# Fitting a minibinder to a halobacterial output domain

A tryptophan sits on a helix of this target, with a histidine and a tyrosine on the following turns and a run of acidic residues just before it. The protein is a halobacterial output domain-containing protein from Caudoviricetes, and its prospective partner is a 93-residue helical minibinder.

Target sequence: MTTAVETEPFLIREGSSTYTVEELDMRFLEDVAELSNLVTDAELRDRATDLINSANRAYDDPDLDQEDLLETLEWHVHQAEYLLVDMGFWVEWNDGYVIYREN

Starting binder: FFRETREVLTPEQRENPAFRQGLIPVERANKAEFFELFGKFGEIRARKGEMTPEERRAKKQAVREELAEFMERMLAQLEAAAPEIAAELKAAQ

A model of the two together, with the target as the first chain:
Amino acid sequence: MTTAVETEPFLIREGSSTYTVEELDMRFLEDVAELSNLVTDAELRDRATDLINSANRAYDDPDLDQEDLLETLEWHVHQAEYLLVDMGFWVEWNDGYVIYREN
Amino acid sequence: FFRETREVLTPEQRENPAFRQGLIPVERANKAEFFELFGKFGEIRARKGEMTPEERRAKKQAVREELAEFMERMLAQLEAAAPEIAAELKAAQ
């Protein structure tokens, strides 16, 4: 954190003291979908909506075991990480995460 | 860092701001391969009823090995593109 143009954190989430891994992943995807409402590009908003809808279907799927669920949620998180950058934000992971907005 | 990248770094690497700043562009440059590799897990899951549990496990393990090799290549790109960052990282060890 040096000459970055970033400002104060836009959003902070706690990690394992508050959420399981699955819950934290779903929370992140929900946050990205909510942030997409700040974006004028409809394609980006559509992508965010598709991601959270797909993740919810997996999360609610009784036929997925925990390993399969964690793997698919990781895929969704990666998709959301790149989408977040396309939207003008970025994420820093620690035990939880912090989302920043670019100027 | 993206989360998958964070998991392959040491604690010292994770806390180094210069390393962090140098790795982000490398992550962006490798976006398509990330999507392809993680997409293979989705393909395996979509065909769950077409495989035995042993076949599925073997296919997932092969993808994990590809991912590990990809991560090594990505970190090597950072070393080549930003040798001062790599030198700083070595000094921190």
């Amino acid at each position: 954190m040096t000459t970055a143009v970033e400002t104060e954190p836009f959003l902070i989430r706690e990690g394992s003291s508050t959420y399981t891994v699955e819950e934290l992943d779903m929370r992140f995807l929900e946050d990205v979908a909510e942030l997409s409402n700040l974006v004028t590009d409809a394609e980006l908003r559509d992508r965010a909506t598709d991601l959270i809808n797909s993740a919810n279907r997996a999360y609610d799927d009784p036929d997925l075991d925990q390993e399969d669920l964690l793997e698919t949620l990781e895929w969704h998180v990666h998709q959301a990480e790149y989408l977040l950058v396309d939207m003008g934000f970025w994420v820093e992971w620690n035990d939880g995460y912090v989302i920043y907005r670019e100027n | 860092f993206f989360r998958e990248t964070r998991e392959v770094l040491t604690p010292e690497q994770r806390e180094n701001p210069a390393f962090r700043q140098g790795l982000i562009p490398v992550e962006r440059a490798n976006k398509a391969e990330f999507f392809e590799l993680f997409g293979k897990f989705g393909e395996i899951r979509a065909r769950k009823g077409e495989m035995t549990p042993e076949e599925r496990r073997a296919k997932k393990q092969a993808v994990r090995e590809e991912l590990a090799e990809f991560m090594e290549r990505m970190l090597a790109q950072l070393e080549a593109a930003a040798p001062e960052i790599a030198a700083e990282l070595k000094a921190a060890q």

Every structure here, and every call on whether binding rises or falls, comes from computation and has not been checked by experiment. Each variant is made from the running best and compared with it. Mutations are always in the binder, and target residues are identified as such.

## 1. R20E/F34V/R45Y

Problem: The starting binder has no reliable placement on the target, so its contacts are unknown. What comes of R20E/F34V/R45Y, all in helix 3?

Solution: The variant is inferior by the score, and the start remains the running best. It has no reliable placement either, so contacts cannot explain the result.

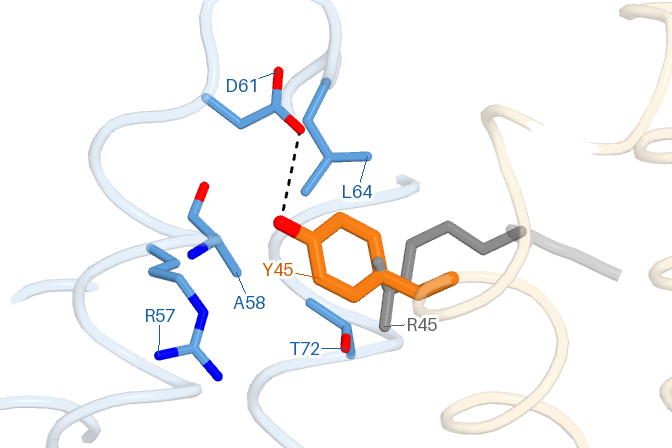
R45Y near target R57, A58, D61, L64 and T72, with the old side chain gray, the new one orange and target residues blue. Throughout, dashed lines are the polar contacts of just the one model drawn; the text follows the consensus of the predictions, so the two can differ.

## 2. R14K/E15A

Problem: In helix 2, R14K/E15A exchanges one positive side chain for another and removes an acid. Neither old residue has known contacts. Does the pair matter?

Solution: It is computed to be favorable and becomes the running best. The binder now takes a defined position, with K14 grazing target E92 and A15 making no lasting contact. Shedding a negative charge may suit this acidic target, but neither mutation is tested alone.

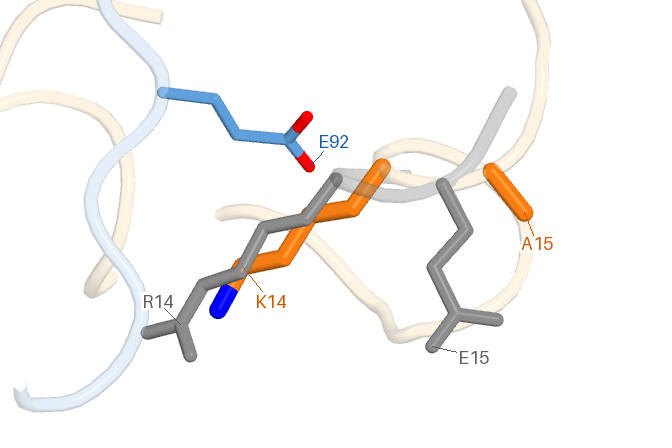
R14K and E15A with target E92.

## 3. P17F/K60A

Problem: P17 in helix 3 brushes target V5. K60 in helix 4 lies against target E67 and E71, forming salt bridges with both and with target D68. How does P17F/K60A fare?

Solution: The modelled interface deteriorates sharply, and the binder's position becomes uncertain. Alanine cannot pair with the acids, which is a likely cause, although P17F may contribute.

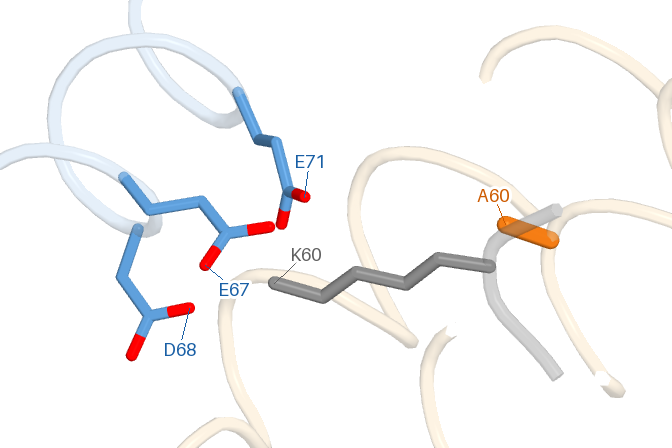
K60A with target E67, D68 and E71.

## 4. F38A/R64P

Problem: F38 in helix 3 rests on target E74, W75 and H78, while R64 in helix 4 forms a salt bridge with target E67. What does F38A/R64P do?

Solution: It is far inferior by the score, with no dependable placement. Alanine gives up the aromatic ring, while proline removes a charge and tends to break helices. Either could account for the drop.

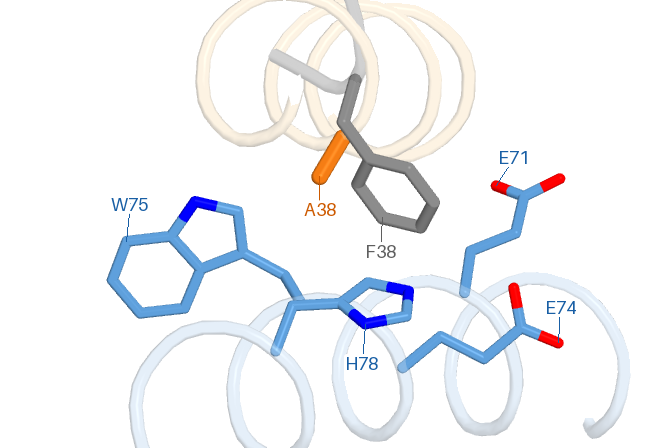
F38A with target E71, E74, W75 and H78.

## 5. F2N/K31V

Problem: F2 in helix 1 and K31 in helix 3 both touch target Y82, and K31 sits near the like charge of target R47. What is the effect of F2N/K31V?

Solution: The score is essentially level, and the running best stays. N2 hydrogen-bonds to the backbone of target V91 and meets target W93, while V31 still touches target Y82.

Elsewhere, F1 gains a backbone hydrogen bond to target E81, and R64 a salt bridge to target E71. E27 loses its backbone hydrogen bond to target Y82, and K48 its salt bridges to target D65 and D68. The gains and losses plausibly cancel.

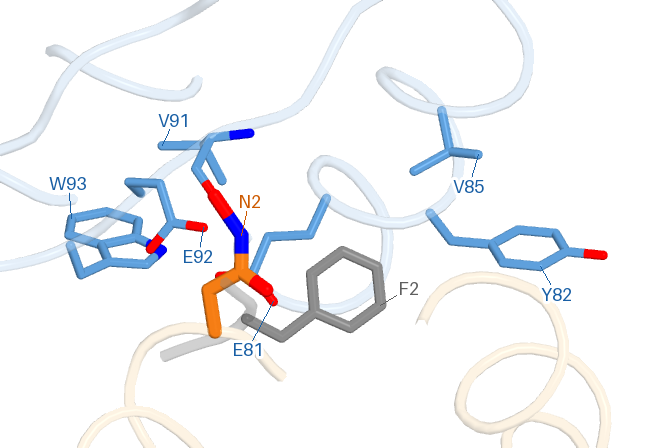
F2N with target E81, Y82, V85, V91, E92 and W93.

## 6. R6Q/F41Y/K60Y

Problem: R6 in helix 1 skims target W93, F41 in helix 3 leans on target E71, and K60 pairs with target E67, D68 and E71. What follows from R6Q/F41Y/K60Y?

Solution: The combination is computed to be strongly unfavorable, and no clear binding arrangement emerges. As in variant 3, the loss of K60's charge is a suspect, again mixed with other changes.

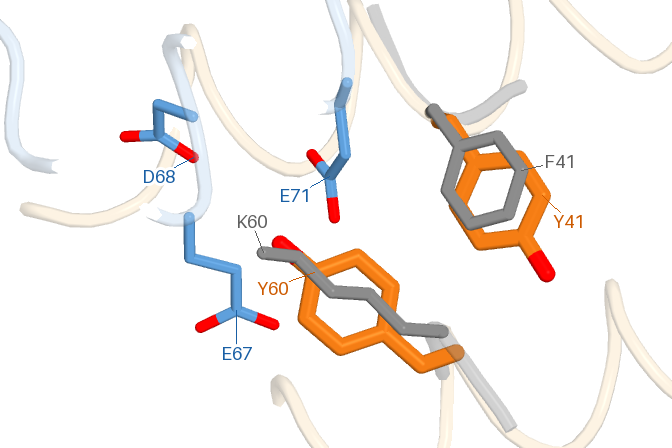
K60Y and F41Y with target E67, D68 and E71.

## 7. L23V

Problem: L23 in helix 3 has no consistent contact with the target. Does shortening it with L23V make a difference?

Solution: The change is computed to be about neutral and is not kept. V23 also makes no regular contact, which probably explains the indifference. K60 stops packing against target E67 at no evident cost.

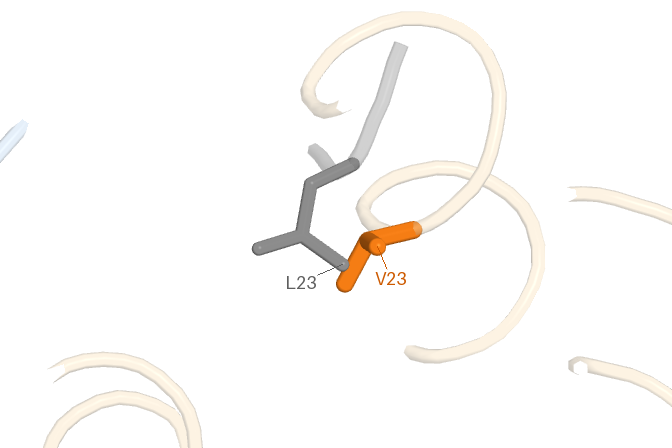
L23V, with no target residue close enough to draw.

## 8. F2Y/Q21D/R45Y

Problem: F2 touches target Y82. In helix 3, Q21 has no regular partner and R45 lies against target D68. Where does F2Y/Q21D/R45Y lead?

Solution: The modelled interface deteriorates greatly, leaving no trustworthy contacts. Adding an acid and removing an arginine both make the binder more negative, which may sit badly with an acidic partner. The share due to F2Y is unknown.

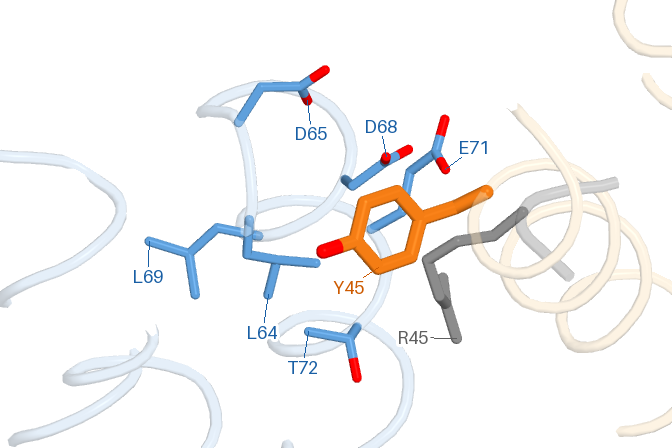
R45Y with target L64, D65, D68, L69, E71 and T72.

## 9. R20G/K31E/F38R

Problem: Along helix 3, R20 meets target W90, K31 meets target Y82 near target R47, and F38 covers target E74, W75 and H78. How does R20G/K31E/F38R compare?

Solution: By the score it is much inferior, and its placement is unresolved. Any attraction between E31 and target R47 appears insufficient. Glycine may loosen the helix, and arginine may be a poor substitute for F38's nonpolar ring.

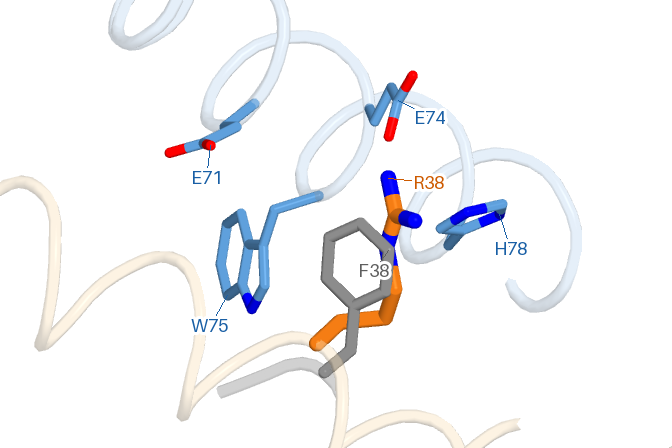
F38R with target E71, E74, W75 and H78.

## 10. F2T/K48E/R56I

Problem: F2 contacts target Y82. K48 in helix 3 forms salt bridges with target D65 and D68, and R56 in helix 4 also pairs with target D68. What happens with F2T/K48E/R56I?

Solution: The set is computed to be very unfavorable, and the binder finds no settled position. Variant 5 tolerates a small polar residue at position 2, so suspicion falls more on placing an acid beside the target's acids while removing R56's charge.

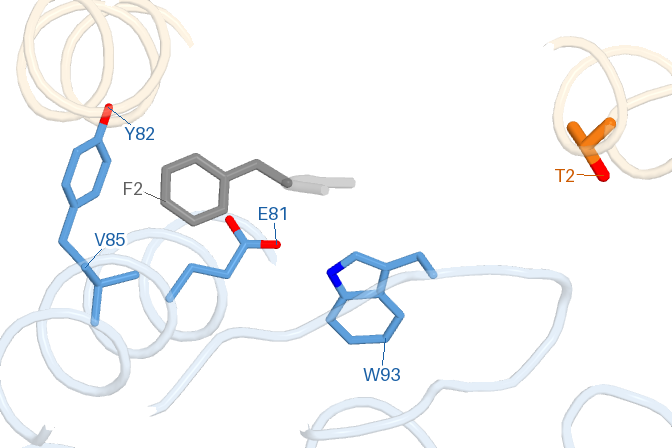
F2T with target E81, Y82, V85 and W93.

## 11. F34Q/F35Y/K48R

Problem: In helix 3, F34 touches target H78, F35 nestles among target W75, H78, Q79 and Y82, and K48 pairs with target D65 and D68. What does F34Q/F35Y/K48R bring?

Solution: The modelled interface deteriorates, and its geometry becomes doubtful. K48R preserves the charge, so the added polarity at positions 34 and 35 seems the likelier cause.

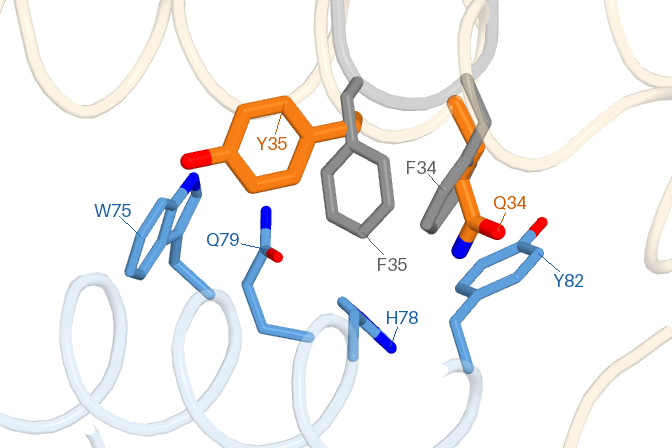
F35Y and F34Q with target W75, H78, Q79 and Y82.

## 12. F1W

Problem: F1, in the loop at the binder's N terminus, makes no persistent contact. What does the larger ring of F1W do?

Solution: This mutation is inferior by the score and leaves the binder without a convincing placement. Tryptophan may be too bulky here, but the contacts offer no explanation.

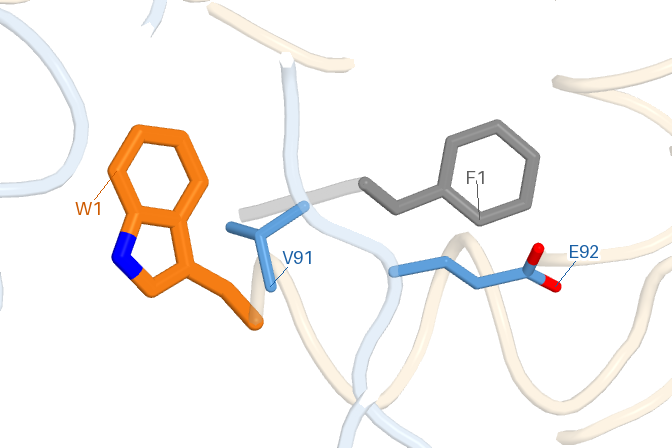
F1W with target V91 and E92.

## 13. R45N/K48N/R64Y

Problem: R45 lies against target D68, K48 pairs with target D65 and D68, and R64 pairs with target E67. How does the design respond to R45N/K48N/R64Y?

Solution: The modelled interface deteriorates severely and can no longer be pinned down. Each mutation removes a positive charge facing the acidic patch, suggesting that these charges matter as a group.

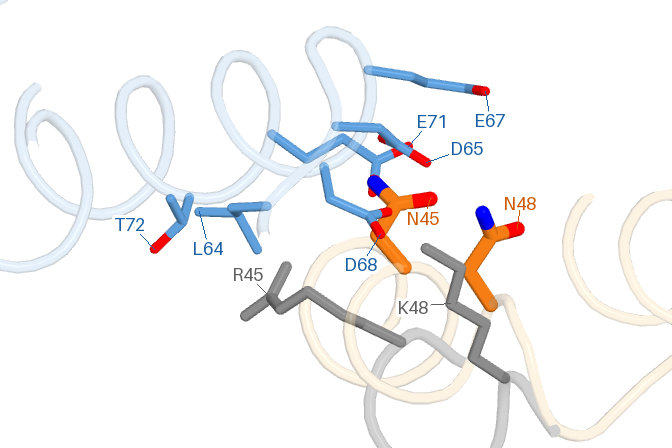
R45N and K48N with target L64, D65, E67, D68, E71 and T72.

## 14. K48Y

Problem: K48Y replaces the lysine that bridges target D65 and D68 with an uncharged aromatic residue. What is its effect alone?

Solution: It is computed to be unfavorable, with no reliable docked arrangement. Lysine probably suits these acids better than a bulky ring does. Variant 5 loses the same salt bridges without a net penalty, so overall charge or shape may count as well as the specific pairing.

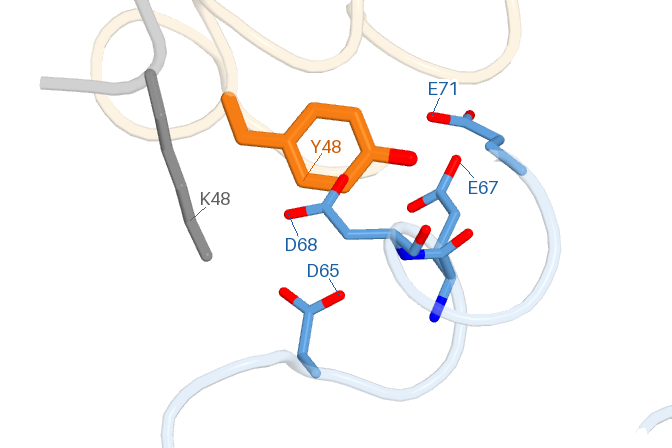
K48Y with target D65, E67, D68 and E71.

## 15. F35L/F38I/R45W

Problem: F35 and F38 share target W75 and H78, and R45 touches target D68. F35L/F38I/R45W makes the first two aliphatic and the third aromatic. How does that exchange turn out?

Solution: The variant is inferior by the score, and its contacts cannot be assigned. Flat rings may fit the target's rings better than branched chains do, though R45W also removes a charge.

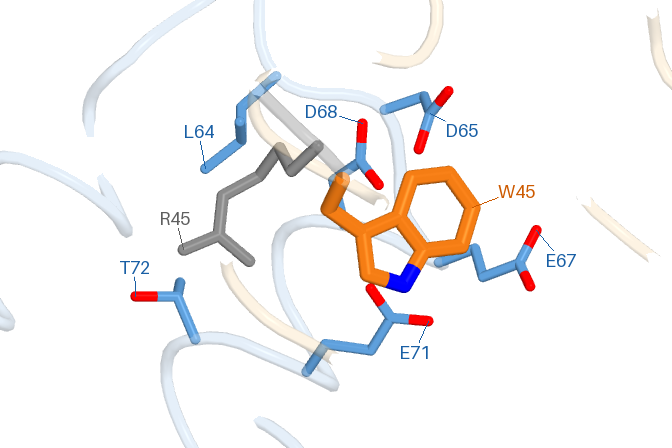
R45W with target L64, D65, E67, D68, E71 and T72.

## 16. R3M/F38L

Problem: R3 in helix 1 forms a salt bridge with target D25 and rests on target W93. F38 sits against target E74, W75 and H78. What results from R3M/F38L?

Solution: The pair is computed to be highly unfavorable, with no secure placement. Alanine, arginine, isoleucine and leucine at position 38 all appear in inferior variants. That suggests a preference for the ring, although none is tested alone and the loss of R3 may matter here.

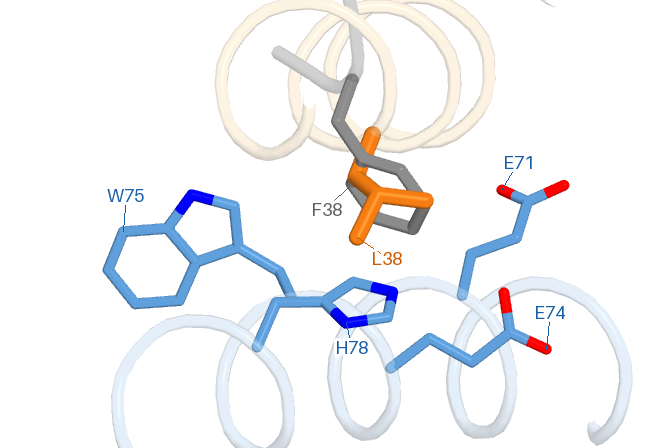
F38L with target E71, E74, W75 and H78.

## 17. P17K

Problem: P17 makes only glancing contact with target V5. What happens when P17K puts a long, positive side chain in this part of helix 3?

Solution: The modelled interface improves, and P17K joins R14K/E15A in the running best. K17 lies against target W90, while K60 stops packing against target E67. Lysine's reach probably helps, since its hydrocarbon stem and charged tip both suit a tryptophan ring.

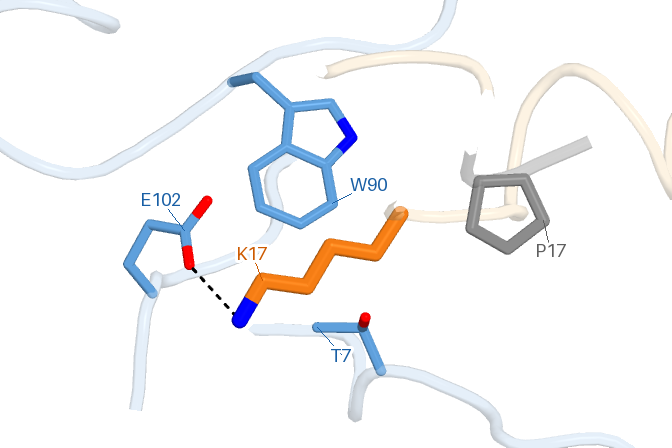
P17K with target T7, W90 and E102.

## 18. F1L/R28K/P83A

Problem: F1 now lightly touches target H78 and E81. R28 in helix 3 forms a salt bridge with target D86, and P83 in helix 4 has no stable contact. What does F1L/R28K/P83A change?

Solution: The variant is far superior by the score and becomes the running best. The binder shifts, and L1 makes backbone hydrogen bonds to target H78 and E81 while fitting against target H78 and Y82. F2 gains a backbone hydrogen bond to target E81 and packing against target E81 and V85.

K28 keeps the salt bridge, and A83 still has no partner. R3 loses its bridge to target D25, and K14 its packing against target E92. A better-seated N terminus is a plausible reason for the gain, and fits the poor result for bulky F1W. However, P83A could also steady helix 4, so no single mutation earns the credit.

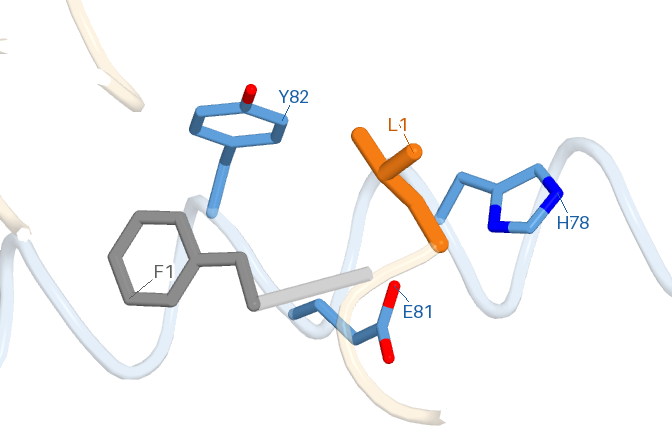
F1L with target H78, E81 and Y82.

## 19. K14V/A15L/F34Y

Problem: K14 just reaches target E92, A15 has no regular contact, and F34 rests on target H78. How does K14V/A15L/F34Y fare?

Solution: The modelled interface deteriorates steeply, and the placement becomes unreliable. Hydrophobic residues may disturb helix 2, or the added hydroxyl may fit poorly beside target H78. This variant cannot separate the two.

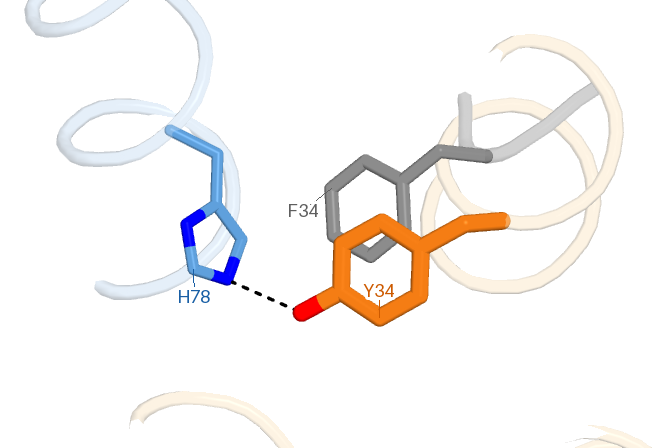
F34Y with target H78.

## What this target wants from a binder

The overall best is variant 18, which carries F1L/R14K/E15A/P17K/R28K/P83A. It is far superior to the start by the score, and its interface is predicted with confidence.

Final binder: LFRETREVLTPEQKANKAFRQGLIPVEKANKAEFFELFGKFGEIRARKGEMTPEERRAKKQAVREELAEFMERMLAQLEAAAAEIAAELKAAQ

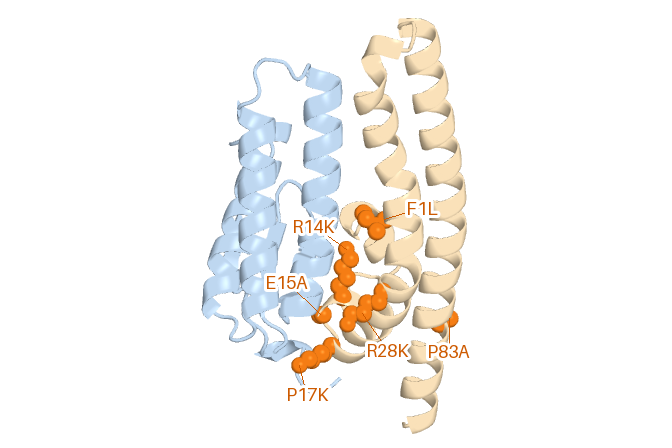
The final complex, with the target pale blue, the binder pale orange and side chains that differ from the start as orange spheres.

The predictions favor a phenylalanine core on helix 3. F34, F35 and F38 gather around target H78, the latter two also meet target W75, and F41 extends the row to target E71. Beside this core, they favor positive side chains: R45, K48, R56, K60 and R64 form salt bridges across target D65, E67, D68 and E71. Of all these positions, only 48 is tested alone, so the evidence mainly supports the groups.

At the N terminus, the favored design has leucine followed by phenylalanine, combining backbone hydrogen bonds with packing around target H78, E81, Y82 and V85. Long, positive side chains fill out the edge. In the final model, R3 meets target W93, R6 and R20 meet target W90, K17 and R20 engage target E102, and K28 pairs with target D86.

The predictions disfavor variants that neutralize or reverse the charges facing the acidic patch, replace the core phenylalanines with aliphatic or more polar residues, or put tryptophan at position 1.